Target, an AP2 domain-containing protein from Vibrio: MKSYRIIKVKKDPITYRASVPMPDGPLKIKLFSSKEYTAPLESARQWQQKTGIAEWGMARWSLITQGRLSQAKGNGVYCFRGYTNSKDRQTRYYQWIVGWRIQGGKQKTKIFSVKRYGSEKKAEKMASLFAAQVRAIRSCSVLNLPHEIQL

Starting binder: MSSEELDRELEERLEATDDEDMRQVIRAVLEMRRGGPTKKEILKALDKVFPGSKAAEELKALVRQ

The predicted pose of the binder on its target:
Amino acid sequence: MKSYRIIKVKKDPITYRASVPMPDGPLKIKLFSSKEYTAPLESARQWQQKTGIAEWGMARWSLITQGRLSQAKGNGVYCFRGYTNSKDRQTRYYQWIVGWRIQGGKQKTKIFSVKRYGSEKKAEKMASLFAAQVRAIRSCSVLNLPHEIQL
Amino acid sequence: MSSEELDRELEERLEATDDEDMRQVIRAVLEMRRGGPTKKEILKALDKVFPGSKAAEELKALVRQ
């Protein structure tokens, strides 16, 4: 069994340092010494599991322990700038793209074109607000969702 | 390379480059890794959302690792 973010920091007394990433703050850290714990490695594992699940929920904590911290932080939603080309490929039409995966595994996107919104800044803002709405829905109870993001 | 190591590598490259096309591609890959697409889906998306981009072709090699 591999141990996520648990390292032996001392041999005598045997001491383990466990850490838990936090959604919006510094790591939570705790030491487990054989001086204080009968089974310090197992105590570290139990504390980490309990703390990680409490802070992230079971699903996101599972991703984190598999090395997918970025995915857990994004809560399954992405937002970035791309473009399409004109027919003669001499002009780029910039657009902001929000993507998420719905239940059943299908990937969905919504496009916020710079042309439609009249400016780069407005397109980015509208895309960012929409992405934030999708993230909020996936994190807690959802009320009055936009039709295209109802799960 | 672990998922956290790849993200750190991408962030380091983002800070090191002044090529705006490369910066946009790196940001997109970091964002897509948050959204849950598989490696294969990310590679396909880069062709769609950065058509004709040399920067996107270069970054695909890193993503494939």

All structures and effects described here are computed predictions, not measurements, and real binding may differ.

## Variant 1: S3Y, Q24D, K48I, P51D

With S3Y, Q24D, K48I and P51D, the binder ranks worse than the starting design and has no reliable pose. The first three positions only graze the target in the parent sequence. Loop residue P51 does more, packing on target Y83 and hydrogen bonding through its backbone to target Y83 and N85. Losing proline's rigidity may loosen this loop, though the four mutations cannot be separated.

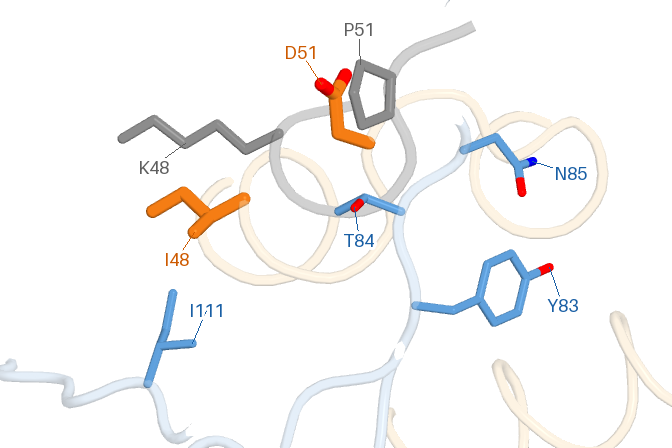
P51D and K48I near target Y83, T84, N85 and I111, with old side chains gray, new ones orange and target residues blue. Here and below, any dashes link polar atoms that lie close in one sampled model; only those that persist from model to model count as bonds in the text.

## Variant 2: A45Q

A45Q, in helix 3, ranks far better. Alanine makes no steady contact, whereas glutamine reaches the edge of target Y78, F80, I97 and T109. Its flexible side chain may fill a gap beside this largely hydrophobic patch, although such light contacts do not fully explain so large a gain. The variant becomes the parent sequence.

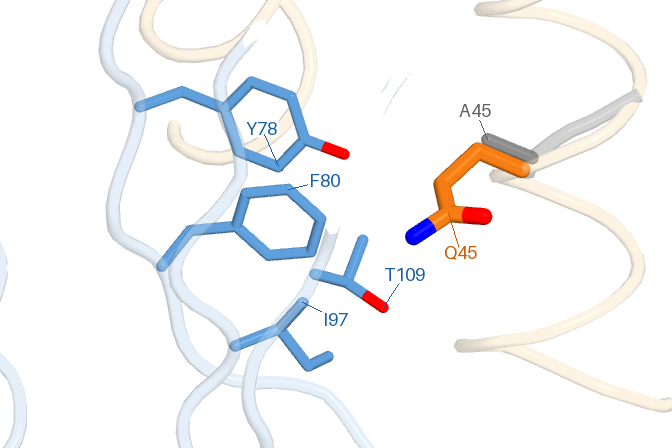
A45Q with target Y78, F80, I97 and T109.

## Variant 3: G35A

G35A leaves the ranking essentially unchanged. At the end of helix 2, glycine only brushes target G76, V77 and Y78, and alanine's methyl group packs against all three. There is apparently room for it, but the closer contact brings no clear benefit, so the parent sequence keeps glycine.

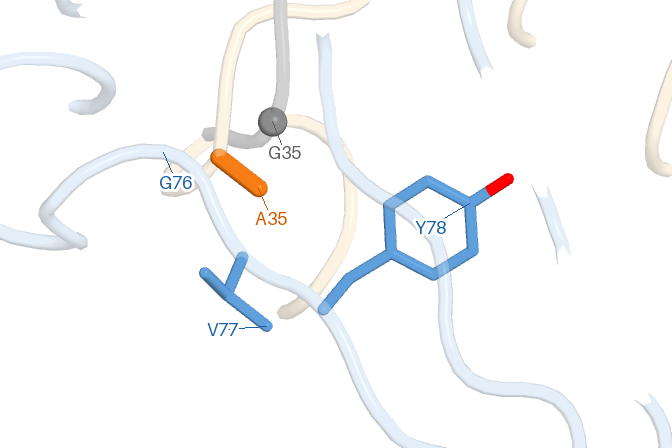
G35A with target G76, V77 and Y78.

## Variant 4: R33S, R34Y, G35I, P51M

The predicted effect of R33S, R34Y, G35I and P51M together is strongly negative. Binder R33 lightly touches target S70 and Q71, and R34 packs on that serine, but neither replacement holds a steady contact. The new I35 packs on target G76, V77 and Y78, while M51 trades proline's contacts with target Y83 for packing on T84 and retains a backbone hydrogen bond to N85.

The pose shifts. Binder D21 and Q24 now pack on target Y83, and the V49 backbone bonds to target Q95. However, binder D7 loses its hydrogen bond to target S70, and E31 loses both its packing on target C79 and its bond to that backbone. The new contacts seem not to compensate, and no single mutation can be blamed.

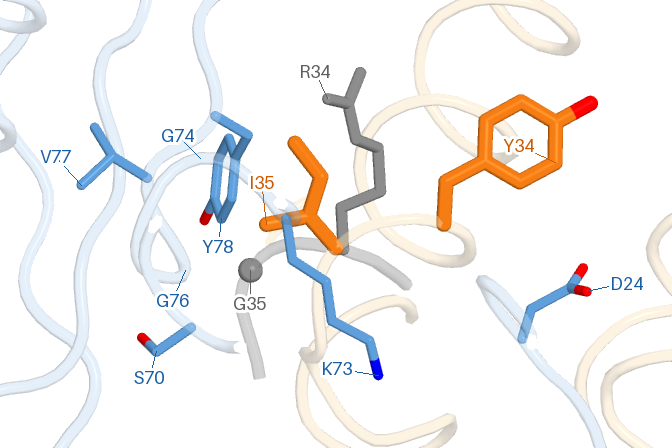
R34Y and G35I with target D24, S70, K73, G74, G76, V77 and Y78.

## Variant 5: Q45Y

Q45Y ranks far worse, and the binder can no longer be placed with confidence. An aromatic ring might seem suited to target Y78, F80, I97 and T109, which glutamine just reaches. Taken with the alanine result, this suggests a space that accepts a slender side chain but not a broad, rigid one. Q45 stays.

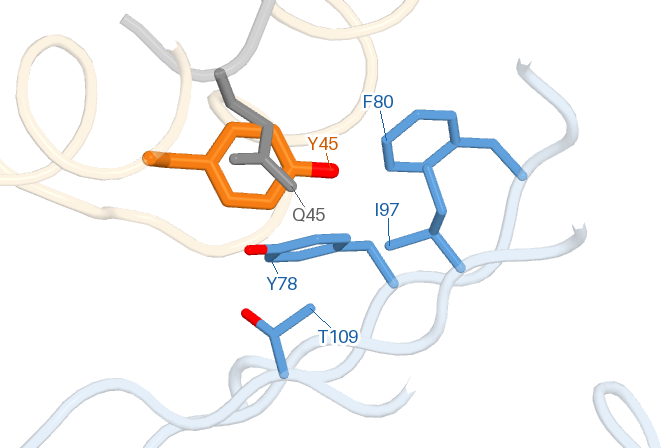
Q45Y with target Y78, F80, I97 and T109.

## Variant 6: G35Q

For G35Q the predicted effect is negative. Like alanine, glutamine packs on target G76, V77 and Y78, but now binder E31 stops packing on target C79, and binder R34 on target S70. The longer side chain may nudge helix 2 away from the surface, so glycine is retained.

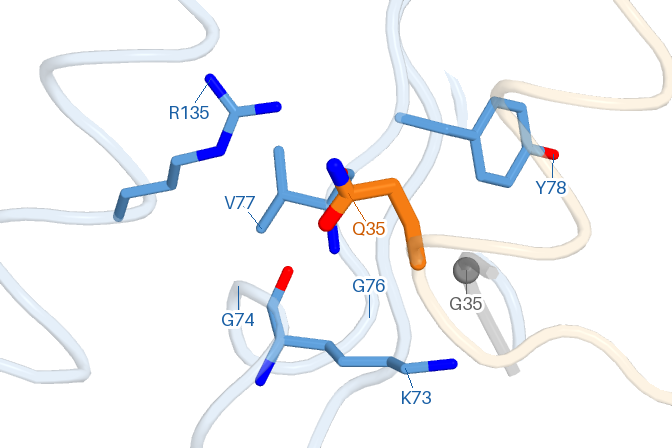
G35Q with target K73, G74, G76, V77, Y78 and R135.

## Variant 7: G36Q

G36Q ranks far below the parent sequence. G36 lies in the loop after helix 2, where its backbone hydrogen bonds to target R101, and the variant yields no dependable pose. Glycine can adopt backbone angles that strain other residues, and this turn may need that freedom.

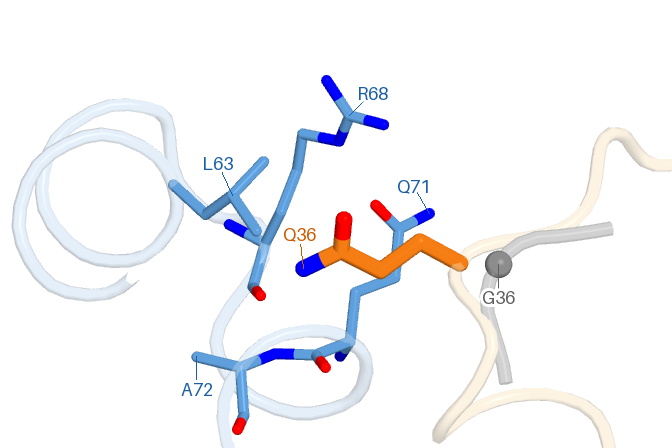
G36Q overlaid on the parent pose, with target L63, R68, Q71 and A72.

## Variant 8: D21E, Q24I, E31Y, F50T

Combining D21E, Q24I, E31Y and F50T has a large negative predicted effect and leaves the pose uncertain. Q24 only grazes target R81, but the other three are substantial contacts. Binder D21 forms a salt bridge with target R92, and F50 packs on target F80, G82 and Y83. Binder E31 packs along target Y78, C79 and F80, bonds to the C79 backbone and pairs with target R135. Tyrosine removes that charge and threonine removes the ring at 50, either of which could be costly, though neither is isolated here.

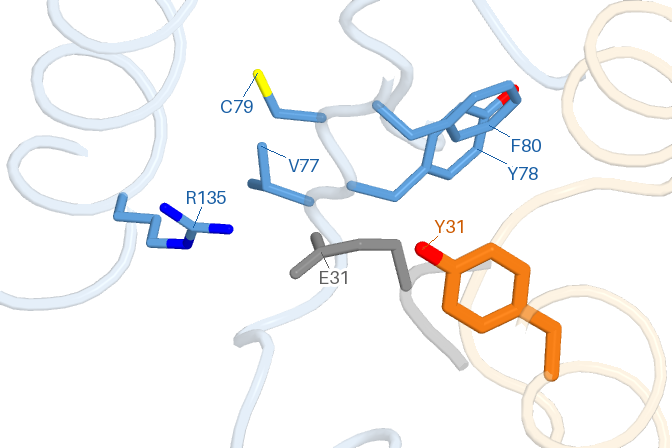
E31Y overlaid on the parent pose, with target V77, Y78, C79, F80 and R135.

## Variant 9: D21Y

On its own, D21Y ranks far worse. The aspartate in helix 2 pairs with target R92, and with neutral, bulky tyrosine there, no convincing complex is predicted. The salt bridge probably helps anchor this end of the helix, though crowding by the ring could also contribute.

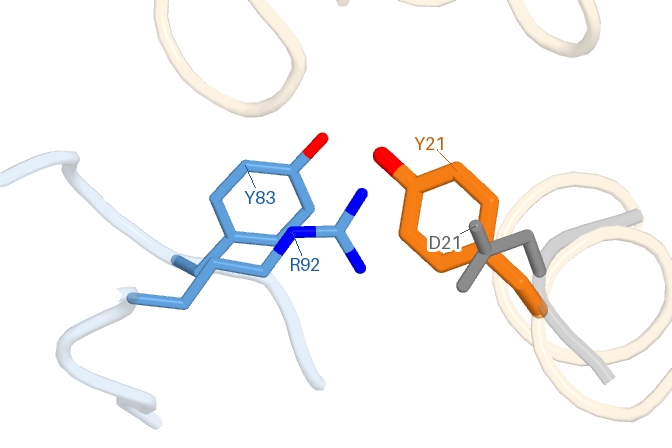
D21Y overlaid on the parent pose, with target Y83 and R92.

## Variant 10: M32V

The predicted effect of M32V is strongly negative, with no reliable placement of the binder. M32 extends from helix 2 to pack on target Y78 and F80, whose rings suit its pliable, sulfur-containing side chain. Valine is also hydrophobic, but it is shorter and less favorable in a helix, and probably cannot reach across both rings.

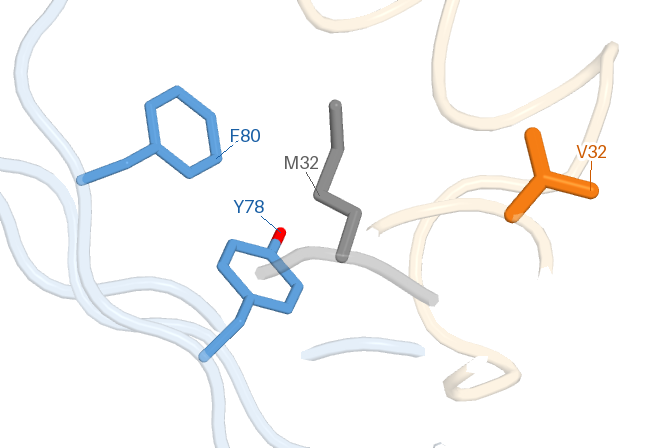
M32V overlaid on the parent pose, with target Y78 and F80.

## Variant 11: V49Y

V49Y, in helix 3, ranks better. Valine packs on target F80 and I97 and makes a backbone-to-backbone hydrogen bond with target Y83. Tyrosine keeps all of this and also reaches target I111. The gain plausibly comes from covering more hydrophobic surface without disturbing the backbone pairing. This is the new parent sequence, carrying A45Q and V49Y.

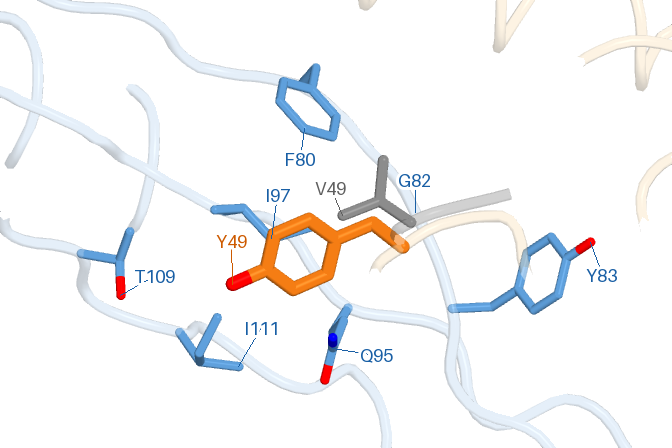
V49Y with target F80, G82, Y83, Q95, I97, T109 and I111.

## Variant 12: G35P

With G35P the binder ranks far worse and has no well-defined pose. Glycine sits lightly against target G76, V77 and Y78. Since alanine is tolerated here, the backbone is a likely cause: proline lacks the amide hydrogen used in helical bonding and could distort the end of helix 2.

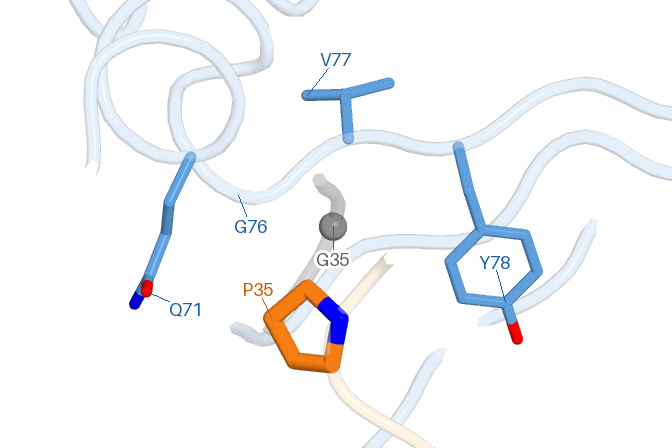
G35P overlaid on the parent pose, with target Q71, G76, V77 and Y78.

## Variant 13: E4A, Q24V, R33P, S53T

E4A, Q24V, R33P and S53T together rank far worse, and the placement becomes unreliable. All four original residues are peripheral: E4 brushes target G67 and L69, Q24 target R81, R33 target Q71, and S53 target Y83. Such slight contacts hardly explain the drop. Proline within helix 2 is a reasonable suspect, but it is not tested alone.

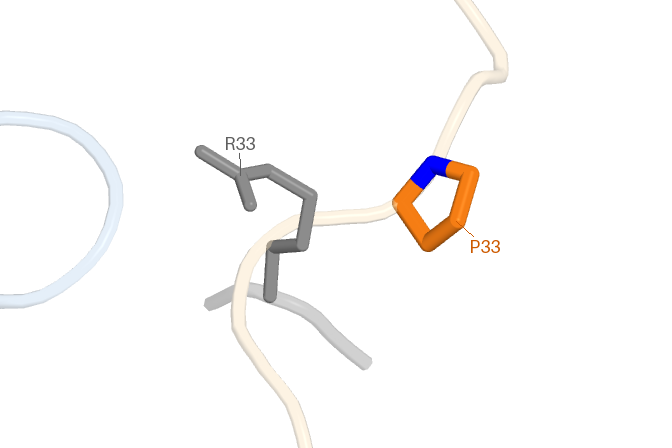
R33P overlaid on the parent pose, with no target residue near enough to be drawn.

## Variant 14: P37M

The predicted effect of P37M is neutral. Methionine packs on target Y78 from the loop, as proline does. Elsewhere, binder Q45 loses a hydrogen bond that it makes to target Y78 in the current parent sequence, binder Y49 leaves target I111, and binder R34 comes near the like-charged target R135. These look unfavorable, so the contacts do not explain the unchanged ranking. The mutation is not adopted.

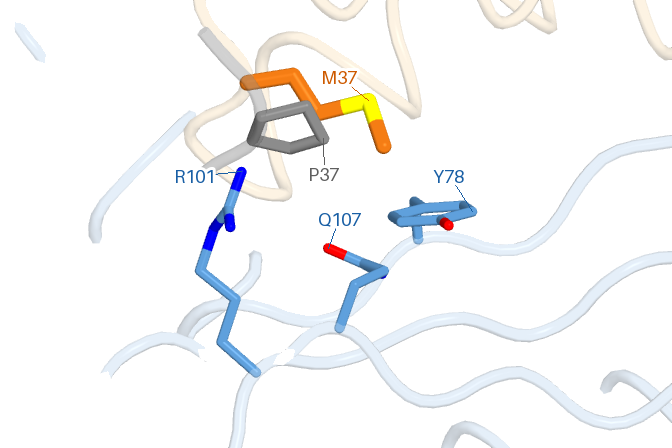
P37M with target Y78, R101 and Q107.

## Variant 15: Q24M, R34K, G35A, P37M

Together, Q24M, R34K, G35A and P37M rank better. Where glutamine only grazes target R81, M24 packs on target R81, Y83 and Y94. K34 gives up arginine's packing on target S70 and lightly touches target G74 and N75. A35 packs on target G76, V77 and Y78, M37 maintains the contact with target Y78, and binder F50 gains packing on target R81.

G35A and P37M are each neutral alone, and methionine at 24 suits two aromatic rings and the aliphatic stem of an arginine. That makes Q24M a plausible contributor, but R34K or the combination could also be responsible. All four enter the parent sequence.

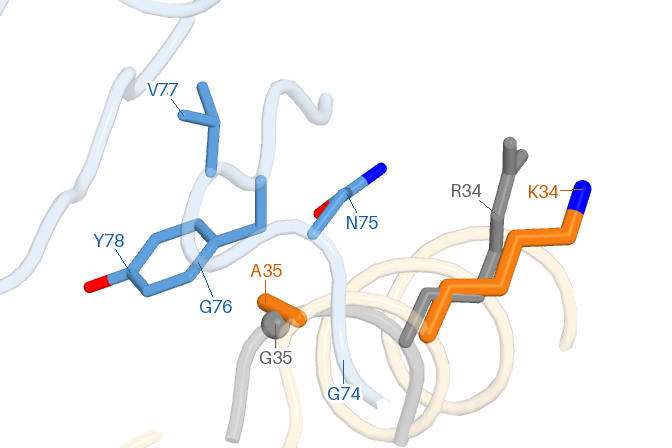
R34K and G35A with target G74, N75, G76, V77 and Y78, the previous binder overlaid on the new pose.

## Variant 16: F50Q

F50Q has a strongly negative predicted effect. From the loop after helix 3, F50 packs along target F80, R81, G82 and Y83, and with glutamine the pose is no longer dependable. A flexible polar side chain probably cannot replace a flat hydrophobic ring against this strand. F50 stays.

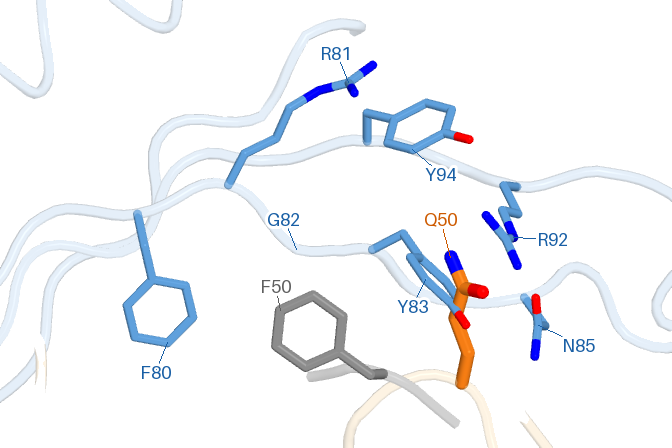
F50Q overlaid on the parent pose, with target F80, R81, G82, Y83, N85, R92 and Y94.

## What the predictions favor

The best design is variant 15, which carries Q24M, R34K, G35A, P37M, A45Q and V49Y. It ranks far better than the start and has a confidently predicted interface.

Final binder: MSSEELDRELEERLEATDDEDMRMVIRAVLEMRKAGMTKKEILKQLDKYFPGSKAAEELKALVRQ

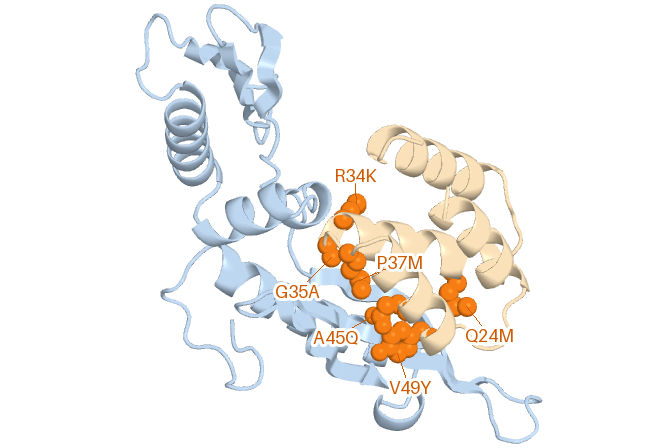
The final complex, with the target pale blue, the binder pale orange and side chains that differ from the start as orange spheres.

The predictions favor hydrophobic coverage of the target strand from Y78 to Y83. On the binder, A28 and a long, flexible M32 meet target F80, with M32 and M37 covering target Y78. Aromatic rings are favored at binder 49 and 50, and methionine at 24 fits against target R81, Y83 and Y94, though its separate value is untested. Binder 45 does best with glutamine, which hydrogen bonds to target Y78 in the final design.

Polar contacts surround this core. Acidic binder D21 and E41 pair with target R92 and R101, binder E31 bonds to the target C79 backbone, and the backbones of binder Y49 and P51 bond to target Y83, with P51 also reaching target N85.

The predictions favor keeping binder 35 small, as glycine or alanine, and keeping glycine at 36. They argue against proline late in helix 2, tyrosine at 21 or 45, a short branched side chain at 32, and a polar replacement for the ring at 50.